The target is a bacterial guanylate kinase, the enzyme that transfers a phosphate from ATP to GMP. Its site spans helices, strands and loops, mixing hydrophobic patches with charged side chains.

The target's sequence is: MGTLFVVTGPSGAGKDSVIAKARDLGLSFASITTTSTRPMRPGEAEGNPYYFVSKEEFEQKIDRGEMIEYAEVYGNYYGSTRAEVERVLKGNDVVVVKVDPQGARTFKEMIPEAHTIFIKPPSFEALEHRLVHRASDAPEVIAKRLEVARQELENLEFWNTVIVNEEGKLEDAAKQLIAVVSK

The starting design, a helical minibinder of 94 residues, is: MRYPRSPEELLEAVKEGLNNGEELYGNLLYYLMYHGDGEYGGVPPAFAEYLAANIRRAAQIIKRSRGRLSEEEKEEIRRILKDAYEKSAEIYAQ

Predicted complex (target, then binder):
């Protein structure tokens, strides 16, 4: 049985770039195939990119406790089944799933042995600037709601591993990911 | 968590939150932080970016108003995000 690594972090932190660089440096891992209720599009097939099920089937999976984590987007469900996670872990030593922080908490609750990895930028201010085109003032009224978002980037005790992806140091961040996964 | 995780949840947060610009800005920023690239839902990058660009425009209005939105600004934000959601949903369905 392999190990499940749950990778999360904000888009502006370079999460996908760190993972891609780690693969370039030789990291091998398997991924979880998502189950979805959206219709198959031309050029797609069962298992690529999704396992395609009806909305009724998905709702039955929810009722039976068969979904590890899921969300609804544009009227369709997307999620990971227990069966798929187990199948991939049986066949692979290293399995990676990417989800948002709420999904990562759900994965850890459902699979306590999962290893959670949070990839973050060096600072909240750098992240905010990347996400919302710069304005030079930050009024106090807005600052309070930003504190919750800031705390998520700074309150790190939940995560098994935290990787800071510093500007110009993508390879260093990727090597940290490889070291965590390979231990 | 109380933060939106999908375009639908974001649109509901906008409808409910126009009278508290600080809270709305936080919801928009959170969505951009974790969902702006279409991470969940099989959203093709081009229209995930289209929705994110319009969320950024709305966030900039709130930031310039310092969270105190006029009725005109509320209506502008509502229109921007509703129109962006509907257009992205059309493209998603194709």
């Amino acid at each position: 049985m392999g190990t499940l690594f749950v990778v999360t972090g904000p888009s502006g932190a370079g999460k996908d770039s760190v993972i891609a660089k780690a693969r370039d440096l030789g990291l091998s891992f398997a991924s979880i195939t998502t189950t979805s209720t959206r219709p198959m599009r031309p050029g797609e097939a069962e298992g690529n990119p999704y396992y395609f099920v009806s909305k009724e089937e998905f709702e039955q999976k929810i009722d039976r406790g068969e979904m590890i984590e899921y969300a609804e987007v544009y009227g369709n469900y997307y999620g990971s089944t227990r069966a798929e996670v187990e199948r991939v872990l049986k066949g692979n030593d290293v399995v990676v799933v990417k989800v948002d922080p709420q999904g990562a908490r759900t994965f850890k609750e459902m699979i306590p042995e999962a290893h959670t990895i949070f990839i973050k930028p060096p600072s909240f201010e750098a992240l905010e600037h990347r996400l919302v085109h710069r304005a030079s003032d930050a009024p106090e009224v807005i600052a309070k709601r930003l504190e919750v978002a800031r705390q998520e980037l700074e309150n790190l005790e939940f995560w098994n591993t935290v990787i800071v992806n510093e500007e110009g140091k993508l390879e260093d961040a990727a090597k940290q990911l490889i070291a965590v996964v390979s231990k | 968590m109380r933060y939106p995780r999908s375009p639908e949840e974001l649109l509901e947060a906008v409808k409910e939150g126009l009278n508290n610009g600080e809270e709305l800005y936080g919801n928009l920023l959170y969505y951009l932080m974790y969902h702006g690239d279409g991470e969940y839902g099989g959203v093709p990058p081009a229209f995930a970016e289209y929705l994110a660009a319009n969320i950024r425009r709305a966030a900039q209005i709130i930031k310039r108003s310092r969270g105190r939105l006029s009725e005109e600004e509320k209506e502008e934000i509502r229109r921007i995000l509703k129109d962006a959601y509907e257009k992205s949903a059309e493209i998603y369905a194709q």

All structures and outcomes here are computed predictions, plausible but untested by measurement. Each round mutates the binder and is compared with the reference, the best design so far.

What happens on changing leucine 32 to tyrosine and aspartate 37 to tyrosine? Leu32, in helix 2, rests on the target's Leu131, while Asp37, in the following loop, touches target Ser11 near the like-charged Asp16.

The variant is predicted to bind far more weakly and has no reliable placement. Crowding by either new ring is a possible cause.

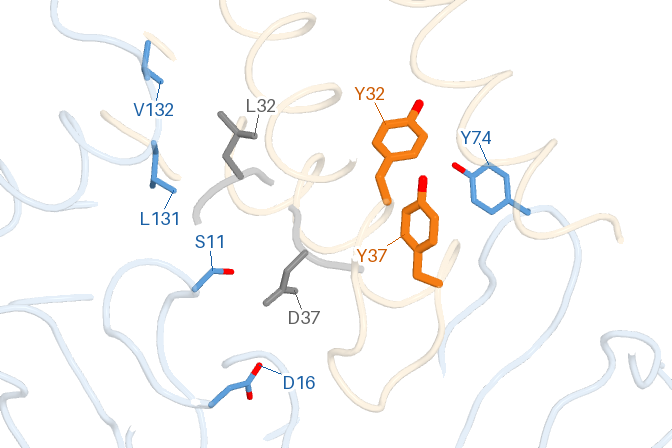
Tyr32 and Tyr37 are overlaid on the reference pose near target Ser11, Asp16 and Leu131, with old side chains gray, new ones orange and target residues blue. Here and below, any dashes link polar atoms that lie close in one sampled model; only those that persist from model to model count as bonds in the text.

How does the binder take methionine 33 to phenylalanine with glycine 41 to valine? Met33 nestles among the target's Pro10, Leu127, Leu131 and Leu153, and its backbone bonds to Ser11. The backbone of binder Gly41 hydrogen-bonds to target Tyr78.

The pair is computed to be very unfavorable, leaving the complex uncertain. A rigid ring may not fit where flexible methionine does, though valine could also be responsible.

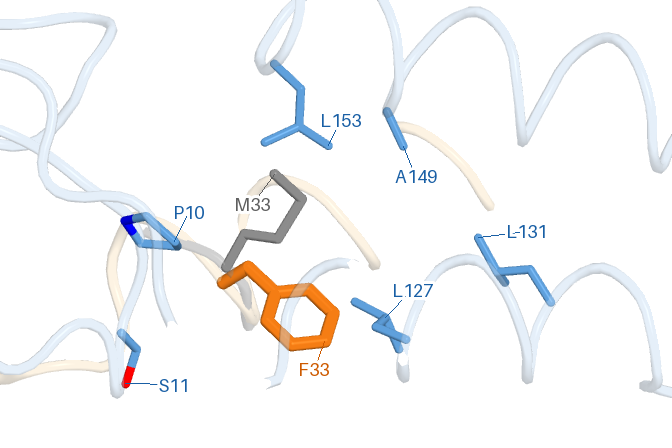
Methionine 33 to phenylalanine is shown with target Pro10, Leu127, Leu131 and Leu153.

What follows from glutamate 8 to lysine and glutamate 22 to methionine? Glu8, in helix 1, hydrogen-bonds to the backbone of target Tyr74 and Gly75. Glu22, in helix 2, lies against target Val141 and Arg145.

Binding is predicted to be weaker, with no dependable pose. Lysine cannot accept hydrogen bonds as glutamate does, and methionine offers arginine no opposite charge, so either might matter.

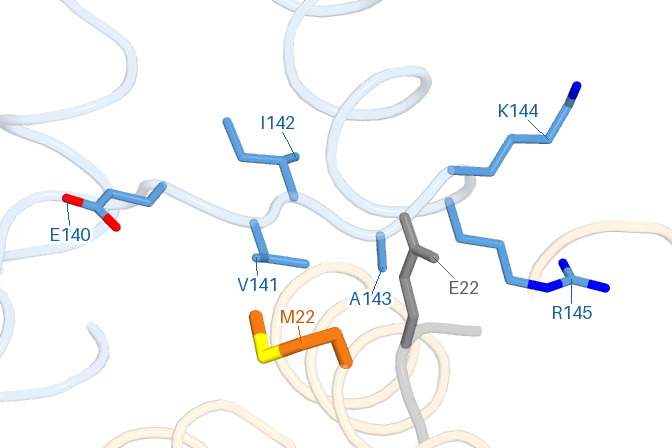
Glutamate 22 to methionine appears beside target Val141, Ile142 and Arg145.

What if leucine 32 to tyrosine comes with serine 88 to methionine? Leu32 meets target Leu131, and Ser88, in helix 4, hydrogen-bonds to target Tyr74.

This is predicted to be severely damaging, and the binder's position is unresolved. Suspicion falls on Tyr32, now shared by two large setbacks, but neither isolates it.

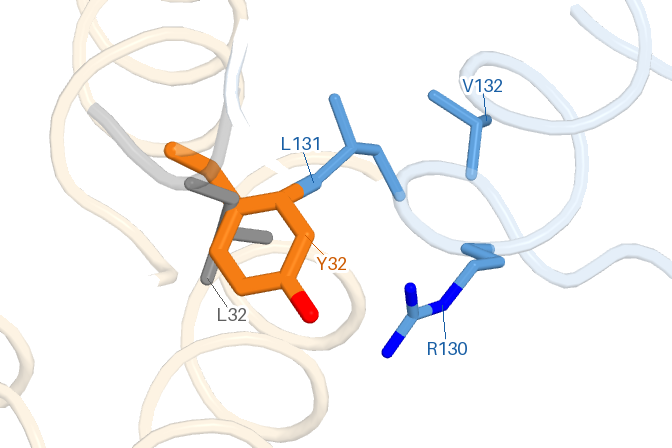
Leucine 32 to tyrosine is drawn with target Arg130, Leu131 and Val132.

How do glutamate 22 to aspartate and arginine 66 to methionine fare? Glu22 touches target Val141 and Arg145, and the loop residue Arg66 forms a salt bridge with target Asp137.

They are computed to be unfavorable. Without a trustworthy pose, this round cannot distinguish the shorter acid's effect from that of the lost positive charge.

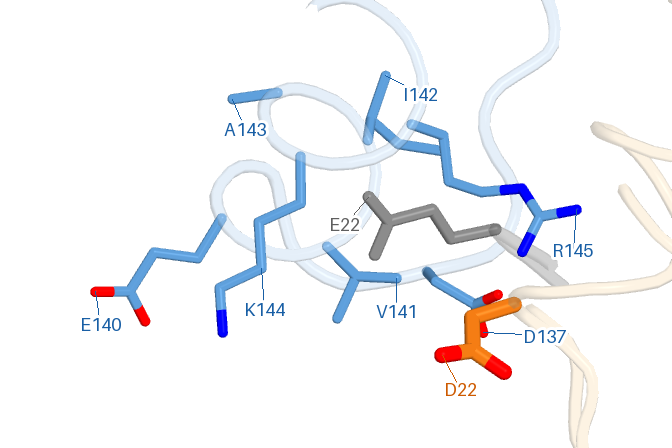
Glutamate 22 to aspartate is shown near target Val141 and Arg145.

What does glutamate 23 to aspartate do alone? Glu23, in helix 2, forms a salt bridge with target Arg145.

It is predicted to be tolerated, with no real gain, so the reference stays. Asp23 still touches that arginine, but the bridge is gone, as is binder Glu22's packing. These contacts seem to contribute little, unless relief of the repulsion between binder Asp37 and target Asp16 compensates.

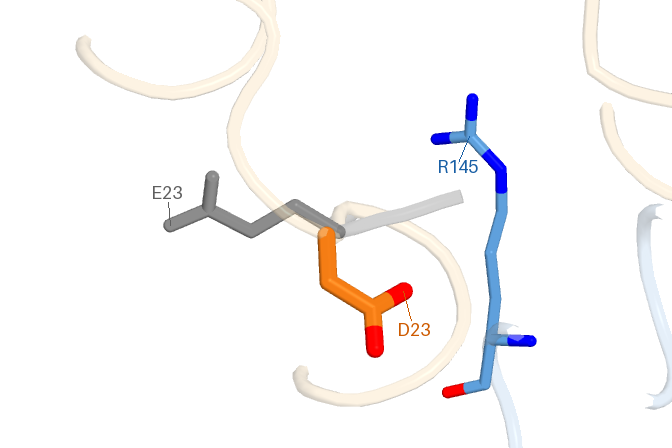
Glutamate 23 to aspartate appears with target Arg145.

What comes of proline 7 to tryptophan and glutamate 22 to tryptophan? Pro7, in helix 1, leans on target Tyr74, and Glu22 on target Val141 and Arg145.

The design is predicted to bind more weakly. No clear arrangement emerges, so poor accommodation of the bulky rings is only a guess.

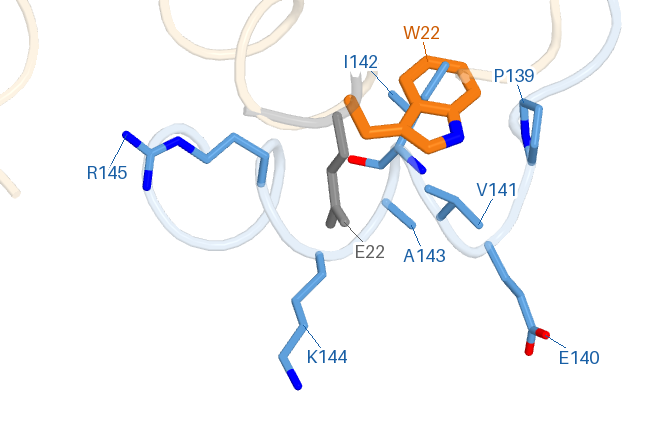
Glutamate 22 to tryptophan is overlaid on the reference pose beside target Val141 and Arg145.

What is the effect of tyrosine 30 to arginine with methionine 33 to isoleucine? Tyr30, in helix 2, hydrogen-bonds to target Gln102, and Met33 occupies the hydrophobic pocket by target Pro10.

The combination is predicted to be very harmful, and its contacts cannot be assigned. Branched isoleucine may fit the pocket poorly, or arginine may be a poor substitute for the ring.

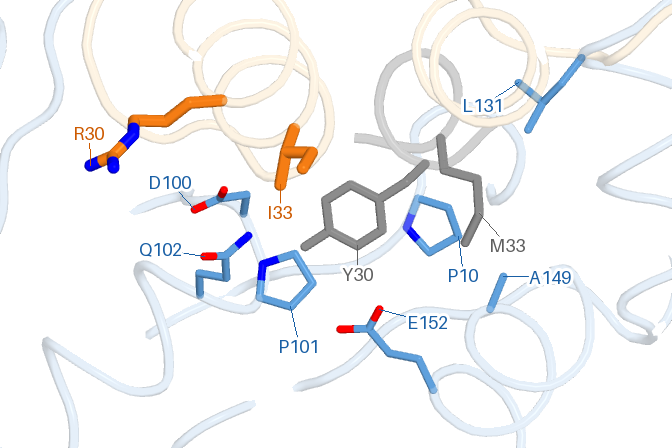
The new Arg30 and Ile33 are laid onto the reference pose with target Pro10, Gln102 and Leu131.

How does arginine 66 to phenylalanine fare by itself? Arg66 pairs with target Asp137.

The mutation is predicted to be harmless but no better, and is not kept. Phe66 makes no lasting target contact. The salt bridge thus appears dispensable, which points tentatively to binder Asp22 in the earlier pair.

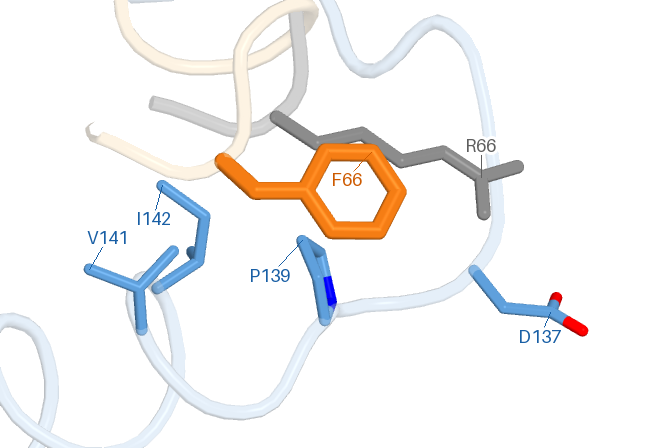
Arginine 66 to phenylalanine is drawn with target Asp137 and Pro139.

What happens with glycine 41 to tyrosine? This loop glycine meets the target only through a backbone hydrogen bond to Tyr78.

The variant is predicted to bind more tightly and becomes the reference. Tyr41 lies against target Ala71, Val73 and Tyr78 and hydrogen-bonds to Glu69, while binder Tyr40 gains contacts with target Lys98 and Val99. The ring probably covers strand surface that glycine leaves bare. Since a side chain fits here, the earlier setback likely reflects valine's shape or binder Phe33.

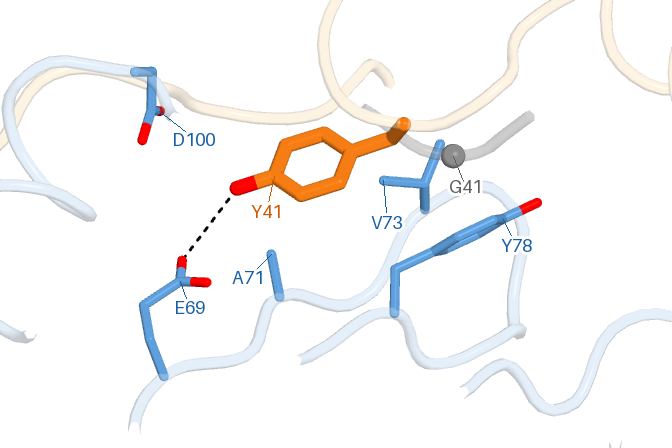
Glycine 41 to tyrosine is shown with target Glu69, Ala71, Val73 and Tyr78.

What about tyrosine 40 to leucine with phenylalanine 47 to alanine? Tyr40 contacts target Lys98, Val99 and Asp100 and hydrogen-bonds to the backbone of Gly9 and Val99. Binder Phe47, in helix 3, has no persistent target contact.

The pair is computed to be highly favorable, and both are carried forward. Leu40 keeps the packing without the hydrogen bonds, and Ala47 only grazes target Tyr74. Binder Glu39 and Gly42 lose their links to target Lys15 and Tyr50, respectively. The contacts do not explain the gain; perhaps smaller side chains let the loop settle.

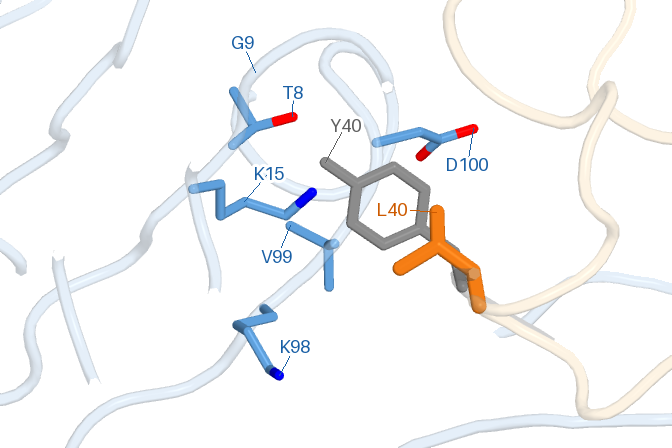
Tyrosine 40 to leucine appears with target Lys98, Val99 and Asp100.

How does this reference take glutamate 8 to leucine and leucine 32 to tyrosine? Glu8 bonds to the backbone of target Tyr74 and Gly75, and Leu32 touches target Leu131.

The mutations are predicted to be damaging. Leu8 loses hold of the target. Tyr32 reaches target Arg130 and Leu131, but binder Met33 loses contact with that leucine. Either the missing hydrogen bonds or the disturbed pocket could account for it.

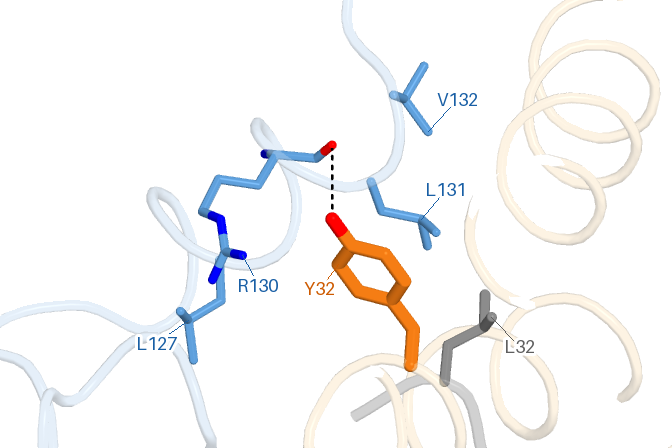
Leucine 32 to tyrosine is shown among target Leu127, Arg130, Leu131 and Val132.

What follows from arginine 64 to valine and arginine 66 to glutamine? Arg64, in helix 3, just brushes target Ala135, and Arg66 now rests on target Pro139.

Predicted binding is about the same, and the reference stands. Val64 has no regular target partner and Gln66 keeps the proline contact, suggesting that neither charge matters much.

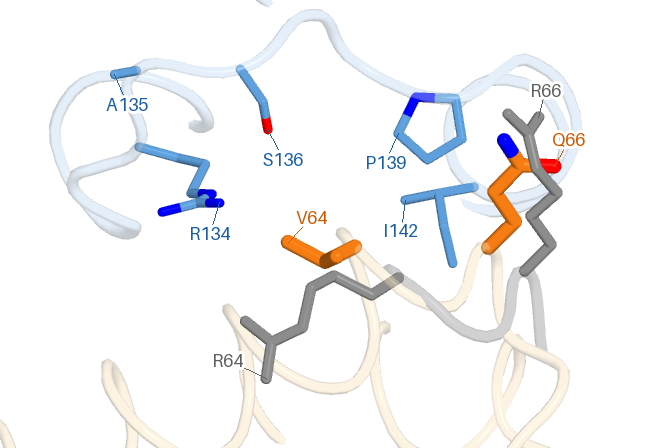
The new Val64 and Gln66 are drawn with target Ala135 and Pro139.

What do glycine 26 to alanine and tyrosine 34 to phenylalanine do in helix 2? Gly26 has no stable target contact, while Tyr34 sits against target Gly9, Pro10, Pro101 and Leu153.

They are predicted to be advantageous, and both enter the reference. Ala26 touches target Arg145, and Phe34 adds target Phe118 to the old contacts. Binder Leu29 also gains target Phe124. Alanine may steady the helix, and a ring without a hydroxyl may suit this nonpolar pocket, but their contributions cannot be separated.

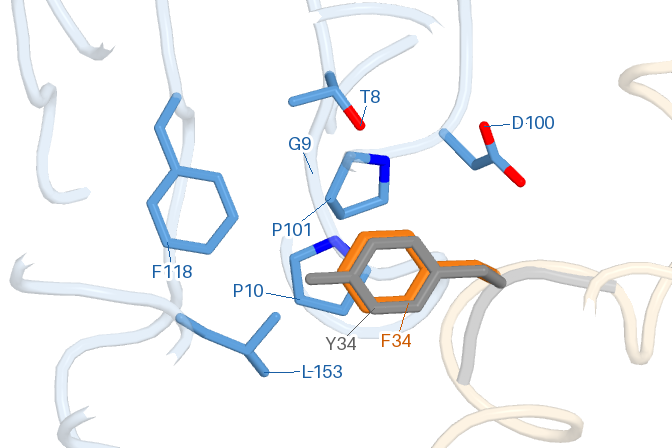
Tyrosine 34 to phenylalanine appears with target Pro10, Pro101, Phe118 and Leu153.

How do proline 44 to glutamate and glutamine 60 to tryptophan compare with the reference? The loop's Pro44 touches target Arg41. Gln60, in helix 3, bonds to the backbone of target Val132 and contacts Arg134.

The result is computed to be unfavorable, even though Glu44 forms a salt bridge with target Arg41. Trp60 merely skims target Val132, His133 and Ser136. Losing glutamine's hydrogen bond or proline's rigidity may outweigh the bridge.

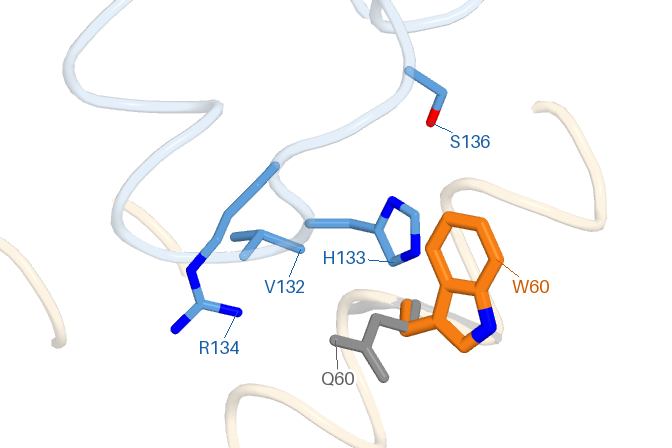
Glutamine 60 to tryptophan is shown with target Val132, His133, Arg134 and Ser136.

What comes of arginine 56 to leucine and lysine 63 to glutamine, both in helix 3? Arg56 lies along target Leu131 and Val132 and hydrogen-bonds to His133. Lys63 forms a salt bridge with target Glu128 and bonds to the backbone of Ser136.

The variant is predicted to bind more weakly. Leu56 hardly reaches target Leu131, and Gln63 shifts to target Val132 and Pro139. Long, basic side chains probably span this gap better.

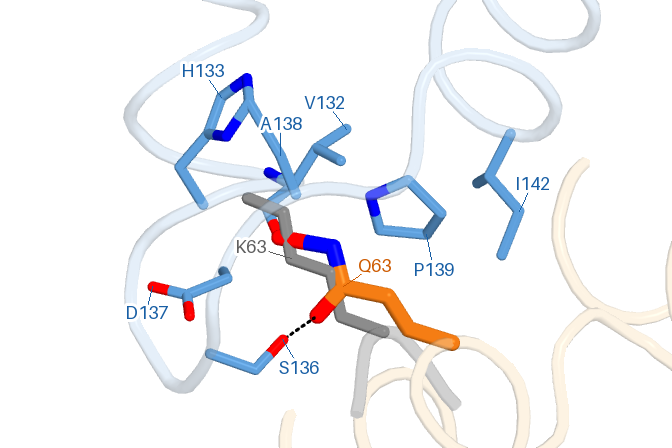
Lysine 63 to glutamine is drawn with target Val132, Ser136 and Pro139.

What does histidine 35 to aspartate do? His35, in helix 2, touches and hydrogen-bonds to target Asp100.

This single mutation is predicted to be harmful. Asp35 puts a negative charge beside that aspartate, and binder Phe34 loses target Phe118. Repulsion in place of a hydrogen bond is the likely cause.

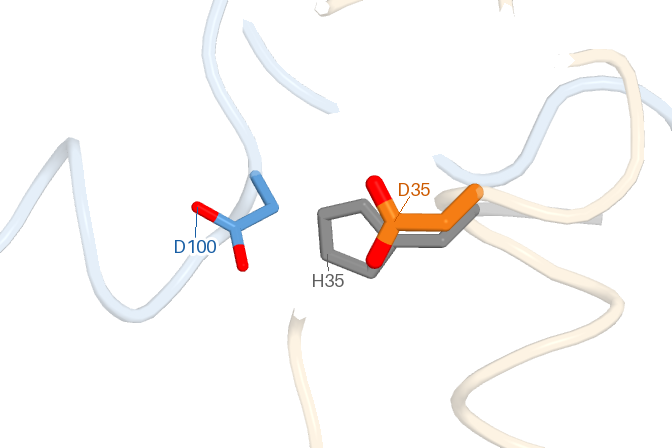
Histidine 35 to aspartate appears beside target Asp100.

What is the effect of serine 88 to isoleucine and tyrosine 92 to tryptophan in helix 4? Ser88 hydrogen-bonds to target Tyr74. Tyr92 rests on the same ring and bonds to target Asn76, Tyr78 and, through its own backbone, Arg41.

Weaker binding is predicted. Both new residues touch target Tyr74, but those hydrogen bonds vanish, and packing apparently cannot replace them.

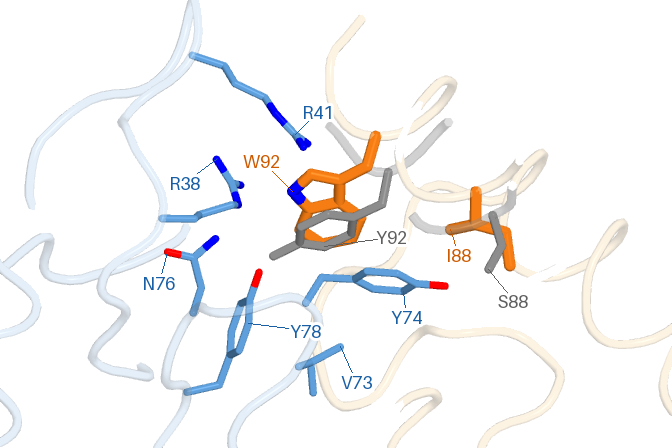
The new Ile88 and Trp92 are shown with target Arg41, Tyr74, Asn76 and Tyr78.

The best design overall carries Ala26, Phe34, Leu40, Tyr41 and Ala47, and is predicted to bind far more tightly than the start, with a confidently modelled interface. Its sequence is: MRYPRSPEELLEAVKEGLNNGEELYANLLYYLMFHGDGELYGVPPAAAEYLAANIRRAAQIIKRSRGRLSEEEKEEIRRILKDAYEKSAEIYAQ

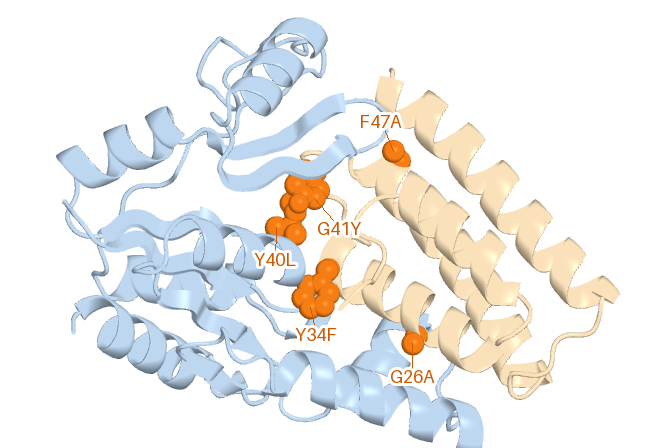
The final complex shows the target in pale blue and the binder in pale orange, with side chains that differ from the start as orange spheres.

For this target, the predictions favor a hydrophobic face on binder helix 2, where Leu29, Leu32, Met33 and Phe34 meet the target surface around Pro10, Phe118, Phe124 and Leu131. In the following binder loop they favor tyrosine at 41, the only gain traced to a single mutation. Leu40 with Ala47, and Ala26 with Phe34, are supported only as pairs.

Around that core, the predictions favor matched polar groups: His35 for target Asp100, Glu8 for the target backbone at Tyr74 and Gly75, and Ser88 and Tyr92 for target Tyr74, Asn76 and Tyr78. Long polar side chains suit binder positions 56, 60 and 63, whereas 23, 64 and 66 appear more permissive.

The predictions argue against an acid at binder position 35. On the less certain evidence of paired mutations, they also disfavor tyrosine at 32, replacing Met33 or Glu22, and trading the hydrogen bonds at 8, 56, 60, 88 and 92 for hydrophobic side chains.